Interviewer: The target is a Tyr recombinase domain-containing protein from Lactobacillales: MQQVVLPIKDSNVLKEVQDTLLNNFKAGRRNYTIFQVGKATLLRVSDVMGLKLADIFNPDGSIKQNAFIHDRKTGKPNTLYLKPVQTELLLYRQWLLDHKLESAWLIQQNMNSEWLFPSTSRPDRPITEKQFYKIMARVGDLLGINYLGTHTMRKTGAYRVYTQSNYNIGLVMHLLNHSSEAMILTYLGLPGHDEMAGVLFI

The starting nanobody, numbered sequentially along its chain, is: EVQLVESGGGLVQPGRSLTLSCAASGFSFSLDLMGWYRQAPGKQRELVAAITAEKIKYADSVKGRFTISRDNAKNSIYLQMNSLRPEDTALYYCAALGLGATITPYWGQGTQVTVSS

Modelled complex:
């Protein structure tokens, strides 16, 4: 059996993962914000990496209430609701400004970055999925958790929608654009249909 | 349309003070980072001081002598220059940048500061 990436179901574990992302890396504010955005928007990791500053922020620096992007895999339009992560995004924007300020060549050095989540070594490019996988793997090593991966943020977000909507699997199916209840249960790391009767009613 | 206008330069003796002002107008985006740069004849333009909403940075050569401040209501920044030295002689430029809104910074035309006995 191969390793399986699972959602983070326990609220205390989720807090530990989020705190570790924030505090145990040089670019901790970036790493933490990636996770929060992915969890809140349910975007695939490739779409999170492809977000641009102009997708998220108005010219005055305020958050767009609804961000319009195109899905990298399908090319189809997608509308993101950013209100649940508004505070995190505003703190991150200030972190980017302060990080840019500390560079000796402030204005000149950052003029080419259009990416919401730039690579530390190549700021003209976004952080890669491989780089984010390594970050999540490192968090797993620090915490003794063996199920973290690049999809953890999306799966965790979907799981929280499921539990906070009073187990509304139809809502999760809609948000993830899935037509199979069984596929959603597998995605959320939940038992099959028969076992779900015990979860929902007992 | 977009303008940064510096003022306050002049000729002064060593040890004296000057205050530079920069007023911004015509911007349709947030001025997230503003600052003062200077260029002496034959030298490259260098950072003097920069400011965001939460942080300030100074070049080492001016720390303790120069103070940058910002008045958001007037879209202006200021540079209080104390204990001026001949090596502070330069053309002083205001610069502004909006994160995600601008590719390159906007620059003013500059104001001359000359420190000589």
């Amino acid at each position: 059996m191969q390793q399986v990436v699972l959602p983070i179901k326990d609220s205390n574990v989720l807090k530990e993962v989020q705190d570790t992302l924030l505090n145990n890396f040089k670019a901790g504010r970036r790493n933490y914000t990636i996770f929060q955005v992915g969890k809140a928007t349910l975007l695939r990791v490739s779409d999170v990496m492809g977000l641009k500053l102009a997708d998220i922020f108005n010219p005055d620096g305020s958050i767009k209430q609804n961000a319009f992007i195109h899905d990298r895999k399908t090319g189809k339009p997608n509308t993101l609701y950013l209100k649940p992560v508004q505070t995190e995004l505003l703190l991150y924007r200030q972190w980017l400004l302060d990080h840019k300020l500390e560079s000796a060549w402030l204005i000149q050095q950052n003029m080419n970055s259009e990416w919401l989540f730039p690579s530390t070594s190549r700021p003209d490019r976004p952080i890669t999925e491989k780089q984010f996988y390594k970050i999540m793997a490192r968090v797993g090593d620090l915490l003794g958790i063996n199920y973290l991966g690049t999809h953890t943020m999306r799966k965790t977000g979907a799981y929280r929608v499921y539990t906070q909507s009073n187990y509304n699997i139809g809502l999760v199916m809609h948000l993830l654009n899935h037509s199979s209840e069984a596929m959603i249960l597998t995605y959320l790391g939940l038992p099959g249909h028969d076992e779900m009767a015990g979860v929902l009613f007992i | 349309e977009v303008q940064l206008v510096e003022s306050g330069g002049g000729l002064v003796q060593p040890g004296r003070s000057l205050t530079l002002s920069c007023a911004a107008s015509g911007f349709s985006f947030s001025l997230d980072l503003m600052g003062w740069y200077r260029q002496a004849p034959g030298k490259q333009r260098e950072l003097v001081a920069a400011i965001t909403a939460e942080k300030i940075k100074y070049a080492d050569s001016v720390k303790g002598r120069f103070t940058i401040s910002r008045d958001n209501a007037k879209n202006s920044i200021y540079l209080q220059m104390n204990s001026l030295r001949p090596e502070d002689t330069a053309l002083y430029y205001c610069a502004a940048l909006g994160l995600g809104a601008t590719i390159t910074p906007y620059w003013g035309q500059g104001t001359q500061v000359t420190v000589s006995s």

Designer: All structures and binding outcomes here are computed rather than measured.

Interviewer: What does S30H/L97P do to the nanobody?

Designer: The modelled interaction gets weaker. In CDR1, S30 shares a backbone hydrogen bond with target P59 and rests against target D60, while histidine finds no lasting partner. In CDR3, the leucine has no steady contact and proline only grazes target K100. The binder shifts, and its F29, D32 and L99 also lose contacts.

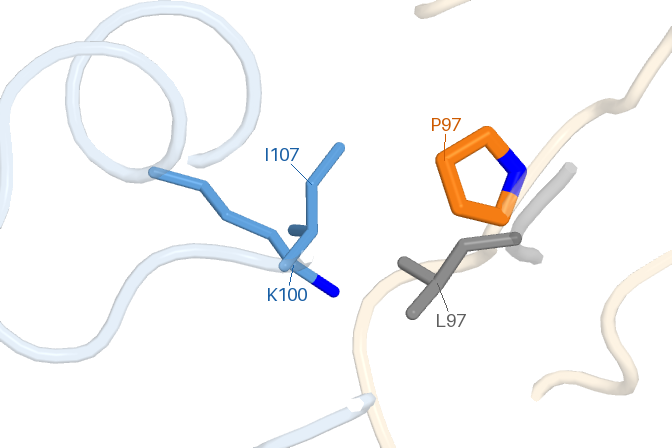
Binder L97P near target K100 and I107, with the old side chain gray, the new one orange and target residues blue. Throughout, dashed lines are the polar contacts of just the one model drawn; only those that persist from model to model count as bonds in the text.

Interviewer: How about K57R/L99R?

Designer: It makes the modelled interaction much weaker, with no reliable placement of the binder. Originally, K57 in CDR2 touches target L101 and hydrogen-bonds to the target's E102 backbone, while L99 in CDR3 nestles among target L53, R93, L96 and L97. Arginine probably suits that largely hydrophobic pocket poorly, though neither substitution is tested alone.

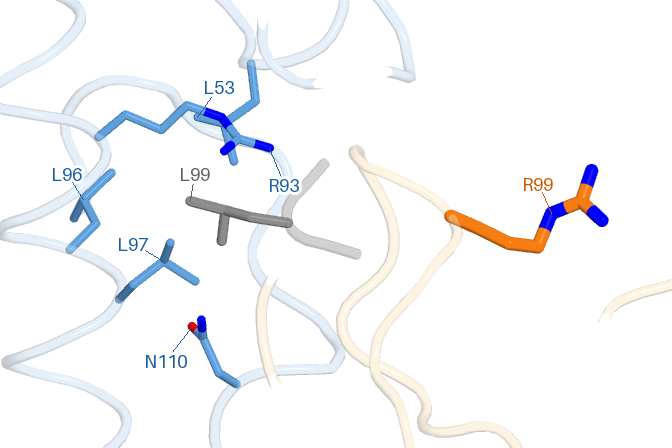
Binder L99R, laid onto the earlier pose, with target L53, R93, L96, L97 and N110.

Interviewer: And A95I/L97V, both in CDR3?

Designer: The modelled interaction weakens, and the binder's position becomes uncertain. Its A95 only brushes target I107 and its L97 has no steady partner, so lost contacts explain little. Two beta-branched side chains might distort the loop's base.

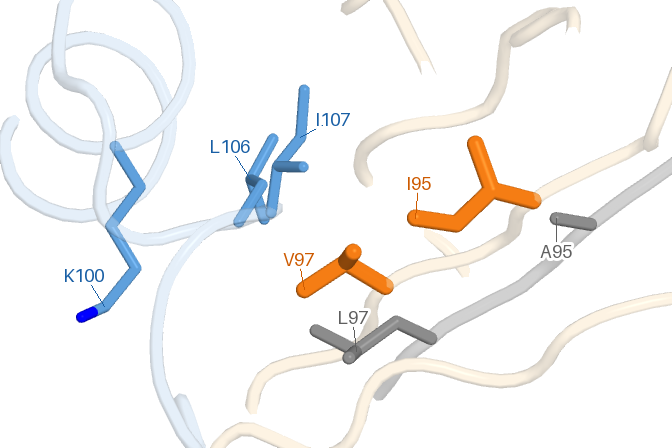
Binder A95I and L97V with target K100, L106 and I107.

Interviewer: What happens with A53V/G100E?

Designer: Again the modelled interaction is weaker. Beforehand, A53 in CDR2 lightly touches target Q94, and G100 in CDR3 skims target L53 and A54. Larger residues may crowd these spots, but the variant gives no dependable pose to confirm that.

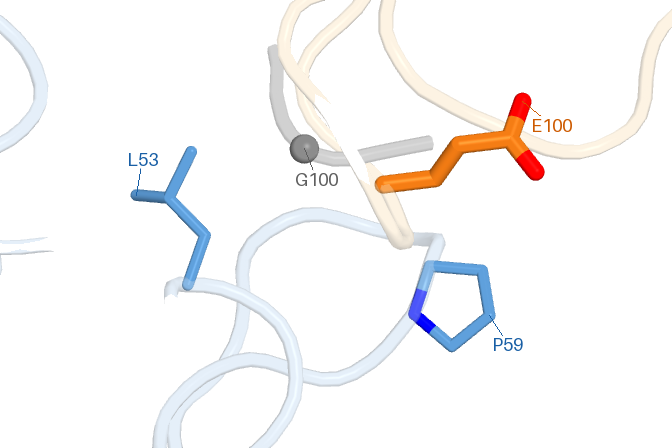
Binder G100E with target L53 and P59.

Interviewer: What about F29W alone?

Designer: The modelled interaction stays about the same. Either ring at this CDR1 position lies against target P59, so the larger one seems to add little, although binder P105 gains a contact with target W105. The starting nanobody remains the best design so far.

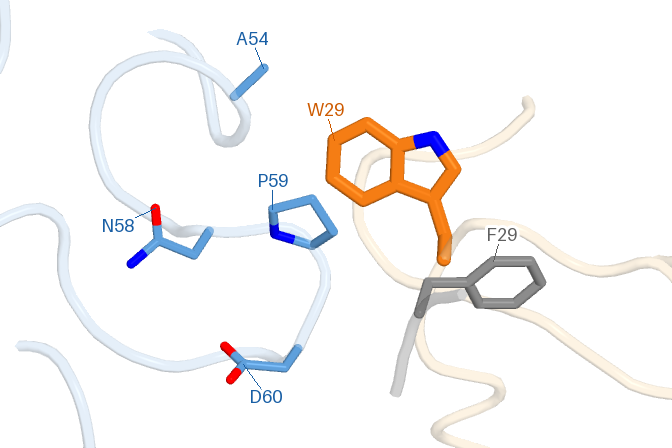
Binder F29W with target A54, N58, P59 and D60.

Interviewer: How does D32W/G100F fare?

Designer: There is little change in the modelled interaction, and the pair is not kept. CDR1 loses the salt bridge from D32 to target R93 and, as the pose moves, its contacts with target P59 and D60. Binder F100, however, reaches target L53, F57, N58 and P59. The gains and losses plausibly cancel.

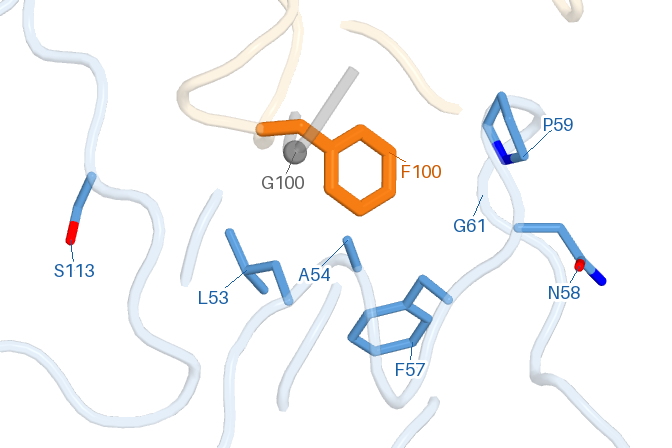
Binder G100F with target L53, F57, N58, P59 and nearby residues.

Interviewer: And A95L/G98F?

Designer: The modelled interaction gets much stronger, making this the best design so far. In CDR3, G98 has no steady contact, whereas phenylalanine lies over target D60 and G61. The binder repositions: its L99 reaches target F57 and its A101 forms a backbone hydrogen bond with target A54, while its F29 and S30 let go. Target G61, lacking a side chain, may offer a ring a flat surface. Binder L95 has no lasting target contact but could shape the loop, so the credit belongs to the pair.

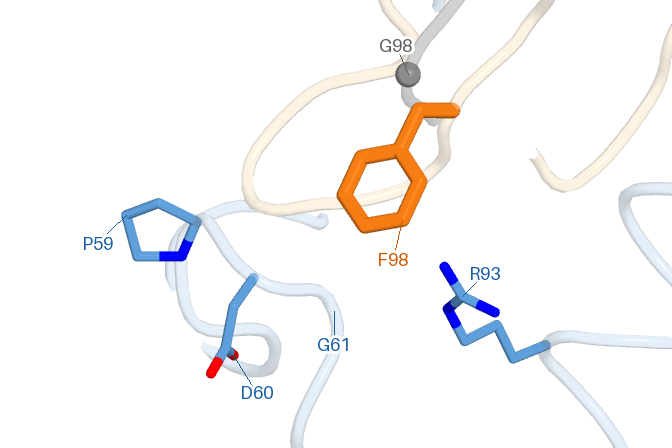
Binder G98F with target P59, D60, G61 and R93.

Interviewer: Building on that, what does T52V/K55F do?

Designer: It sharply weakens the modelled interaction and leaves no trustworthy pose. In CDR2, T52 hydrogen-bonds to target D98 and touches target L101, while K55 lies against the same aspartate. Removing both a hydroxyl and a positive charge probably leaves that acid poorly accommodated.

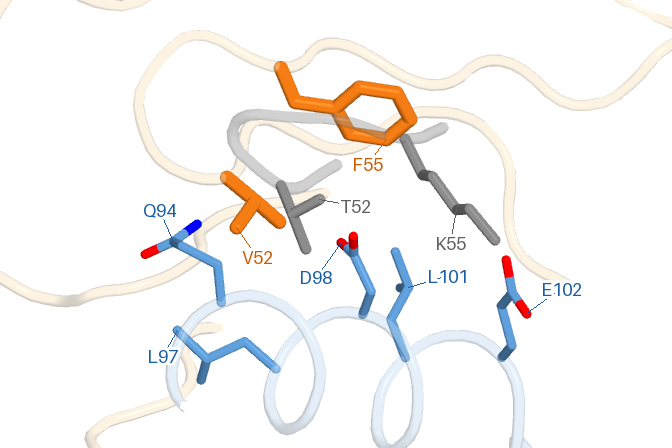
Binder T52V and K55F with target Q94, L97, D98, L101 and E102.

Interviewer: What comes of D32T/G100P?

Designer: A far weaker modelled interaction. Threonine cannot keep the salt bridge to target R93. Binder G100 lightly touches target L53 and the loop around target P59, whereas proline, in a shifted pose, meets target L53, L96, L97 and K100. Binder L99 and A101 lose backbone hydrogen bonds, perhaps because proline constrains CDR3, though either substitution could be responsible.

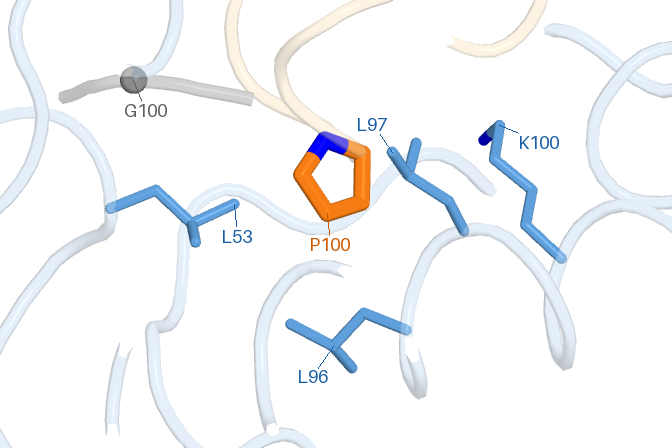
Binder G100P, with the old binder laid onto the new pose, near target L53, L96, L97 and K100.

Interviewer: How about K55N/P105H?

Designer: The modelled interaction is essentially unchanged, so neither is carried forward. Binder N55 stays against target D98 and adds a hydrogen bond to it. In CDR3, H105 hydrogen-bonds to target N112, which proline only grazes, but F98 loses target G61. New hydrogen bonds need not help, since they often replace bonds to water.

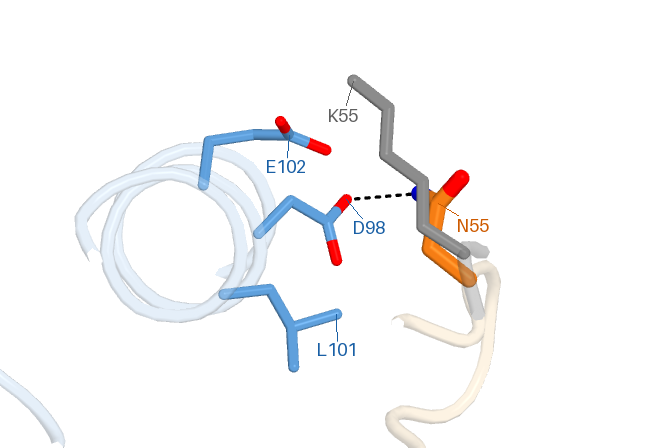
Binder K55N with target D98, L101 and E102.

Interviewer: And the single substitution F98Y?

Designer: That weakens the modelled interaction. Tyrosine still leans on target D60 and hydrogen-bonds to the backbone of target P59, D60 and G61, but binder A101 loses its backbone bond to target N58. Accommodating the hydroxyl may cost more than its bonds return.

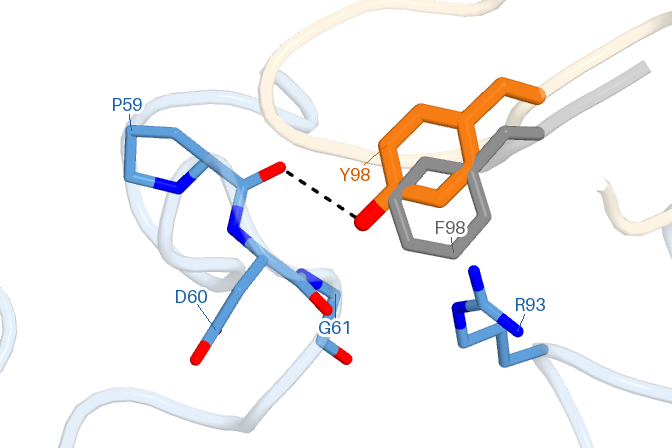
Binder F98Y with target P59, D60, G61 and R93.

Interviewer: What does F29L/E54T give?

Designer: A stronger modelled interaction, and the new best design so far. Binder L29 reaches target D60, where phenylalanine no longer makes steady contact. In CDR2, T54 keeps glutamate's contact with target Q94 and adds a hydrogen bond to target D98. Replacing a negative charge with a hydroxyl beside that acid plausibly helps, although the two effects are not separated.

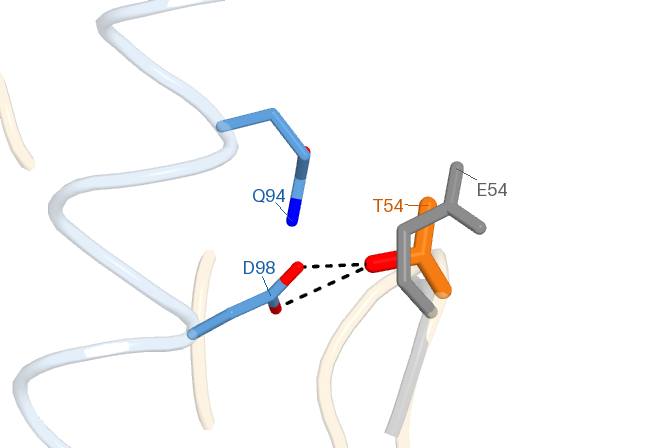
Binder E54T with target Q94 and D98.

Interviewer: From there, what about P105Y?

Designer: The modelled interaction strengthens, and the substitution is kept. Proline merely brushes target N112. Tyrosine fits against target L106, Q109 and N112, and hydrogen-bonds to the target's K100, N112 and L106 backbone. Binder L97 also settles against target K100. Tyrosine's reach and hydroxyl may explain why it helps where histidine, paired with K55N, makes little difference.

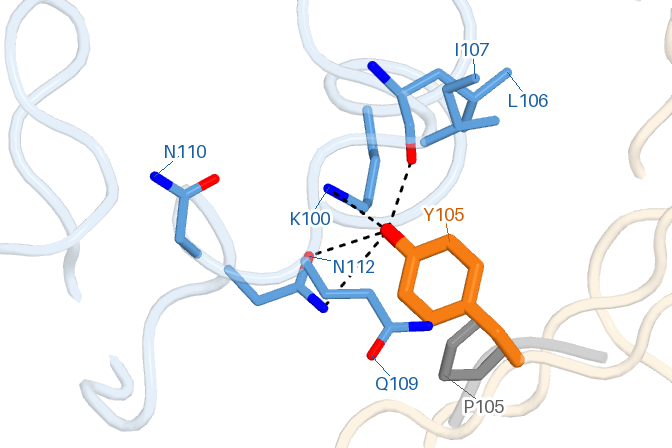
Binder P105Y with target K100, L106, Q109, N112 and nearby residues.

Interviewer: How does F98R compare?

Designer: The modelled interaction comes out weaker. Arginine gives up the ring's contacts with target D60 and G61, forms no salt bridge to that aspartate and only skims target P59. Binder L99 and Y105 lose contacts too. This site appears to favor a flat nonpolar face over a complementary charge.

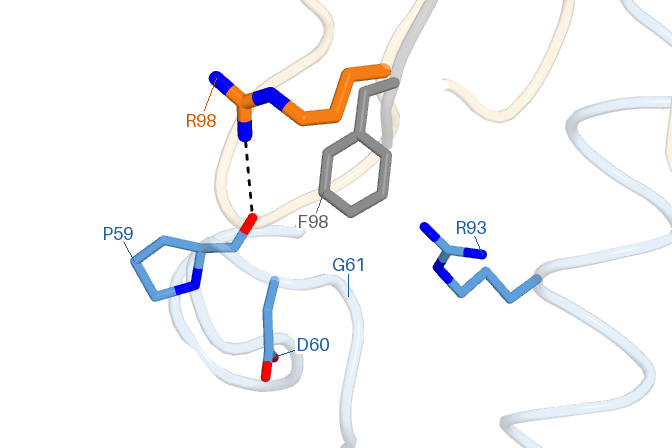
Binder F98R with target P59, D60, G61 and R93.

Interviewer: And T52V/L97E?

Designer: The modelled interaction becomes much weaker. Binder E97 stays against target K100 and gains a salt bridge to it, but binder Y105 loses its bond to the target's L106 backbone. Binder V52 touches target L97 and L101 yet cannot hydrogen-bond to target D98. Both variants containing T52V fare badly, which suggests the hydroxyl matters without proving it.

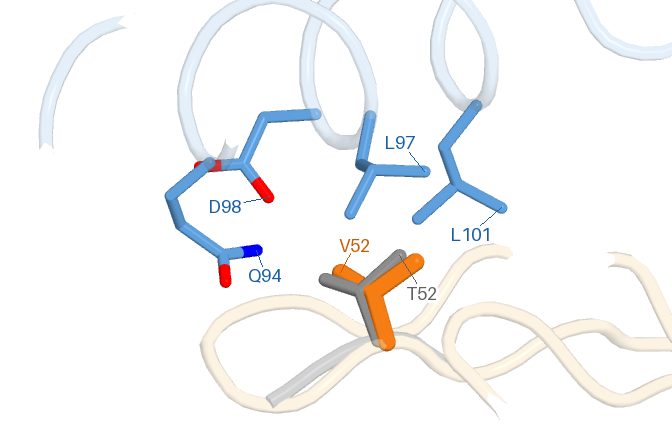
Binder T52V with target Q94, L97, D98 and L101.

Interviewer: Which design is best overall?

Designer: The one carrying F29L/E54T/A95L/G98F/P105Y, with a confidently predicted interface and a much stronger modelled interaction than the start: EVQLVESGGGLVQPGRSLTLSCAASGFSLSLDLMGWYRQAPGKQRELVAAITATKIKYADSVKGRFTISRDNAKNSIYLQMNSLRPEDTALYYCLALFLGATITYYWGQGTQVTVSS

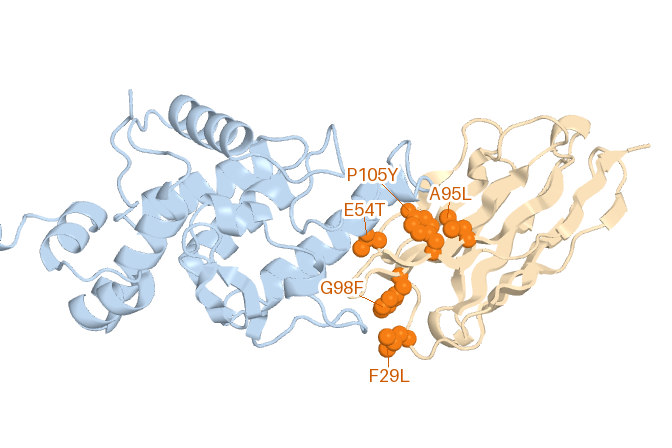
The whole final complex, with the target pale blue, the binder pale orange and side chains that differ from the start as orange spheres.

Interviewer: So what does this target want from a binder?

Designer: In CDR3, the predictions favor leucine at 99 among target L53, L96 and L97, phenylalanine at 98 over target D60 and G61, and tyrosine at 105 linking target K100, L106 and N112. The backbone of binder A101 adds hydrogen bonds to target A54 and N58. Along the target helix, they favor polar partners: binder D32 for target R93, and binder T52 and T54 for target D98. The binder's leucines at 29 and 95 are supported only as members of pairs.

They argue against tyrosine or arginine at binder position 98. Less certainly, because these substitutions come in pairs, they also disfavor arginine at 99, proline or glutamate at 100, proline, valine or glutamate at 97, and nonpolar replacements for the CDR2 residues facing target D98.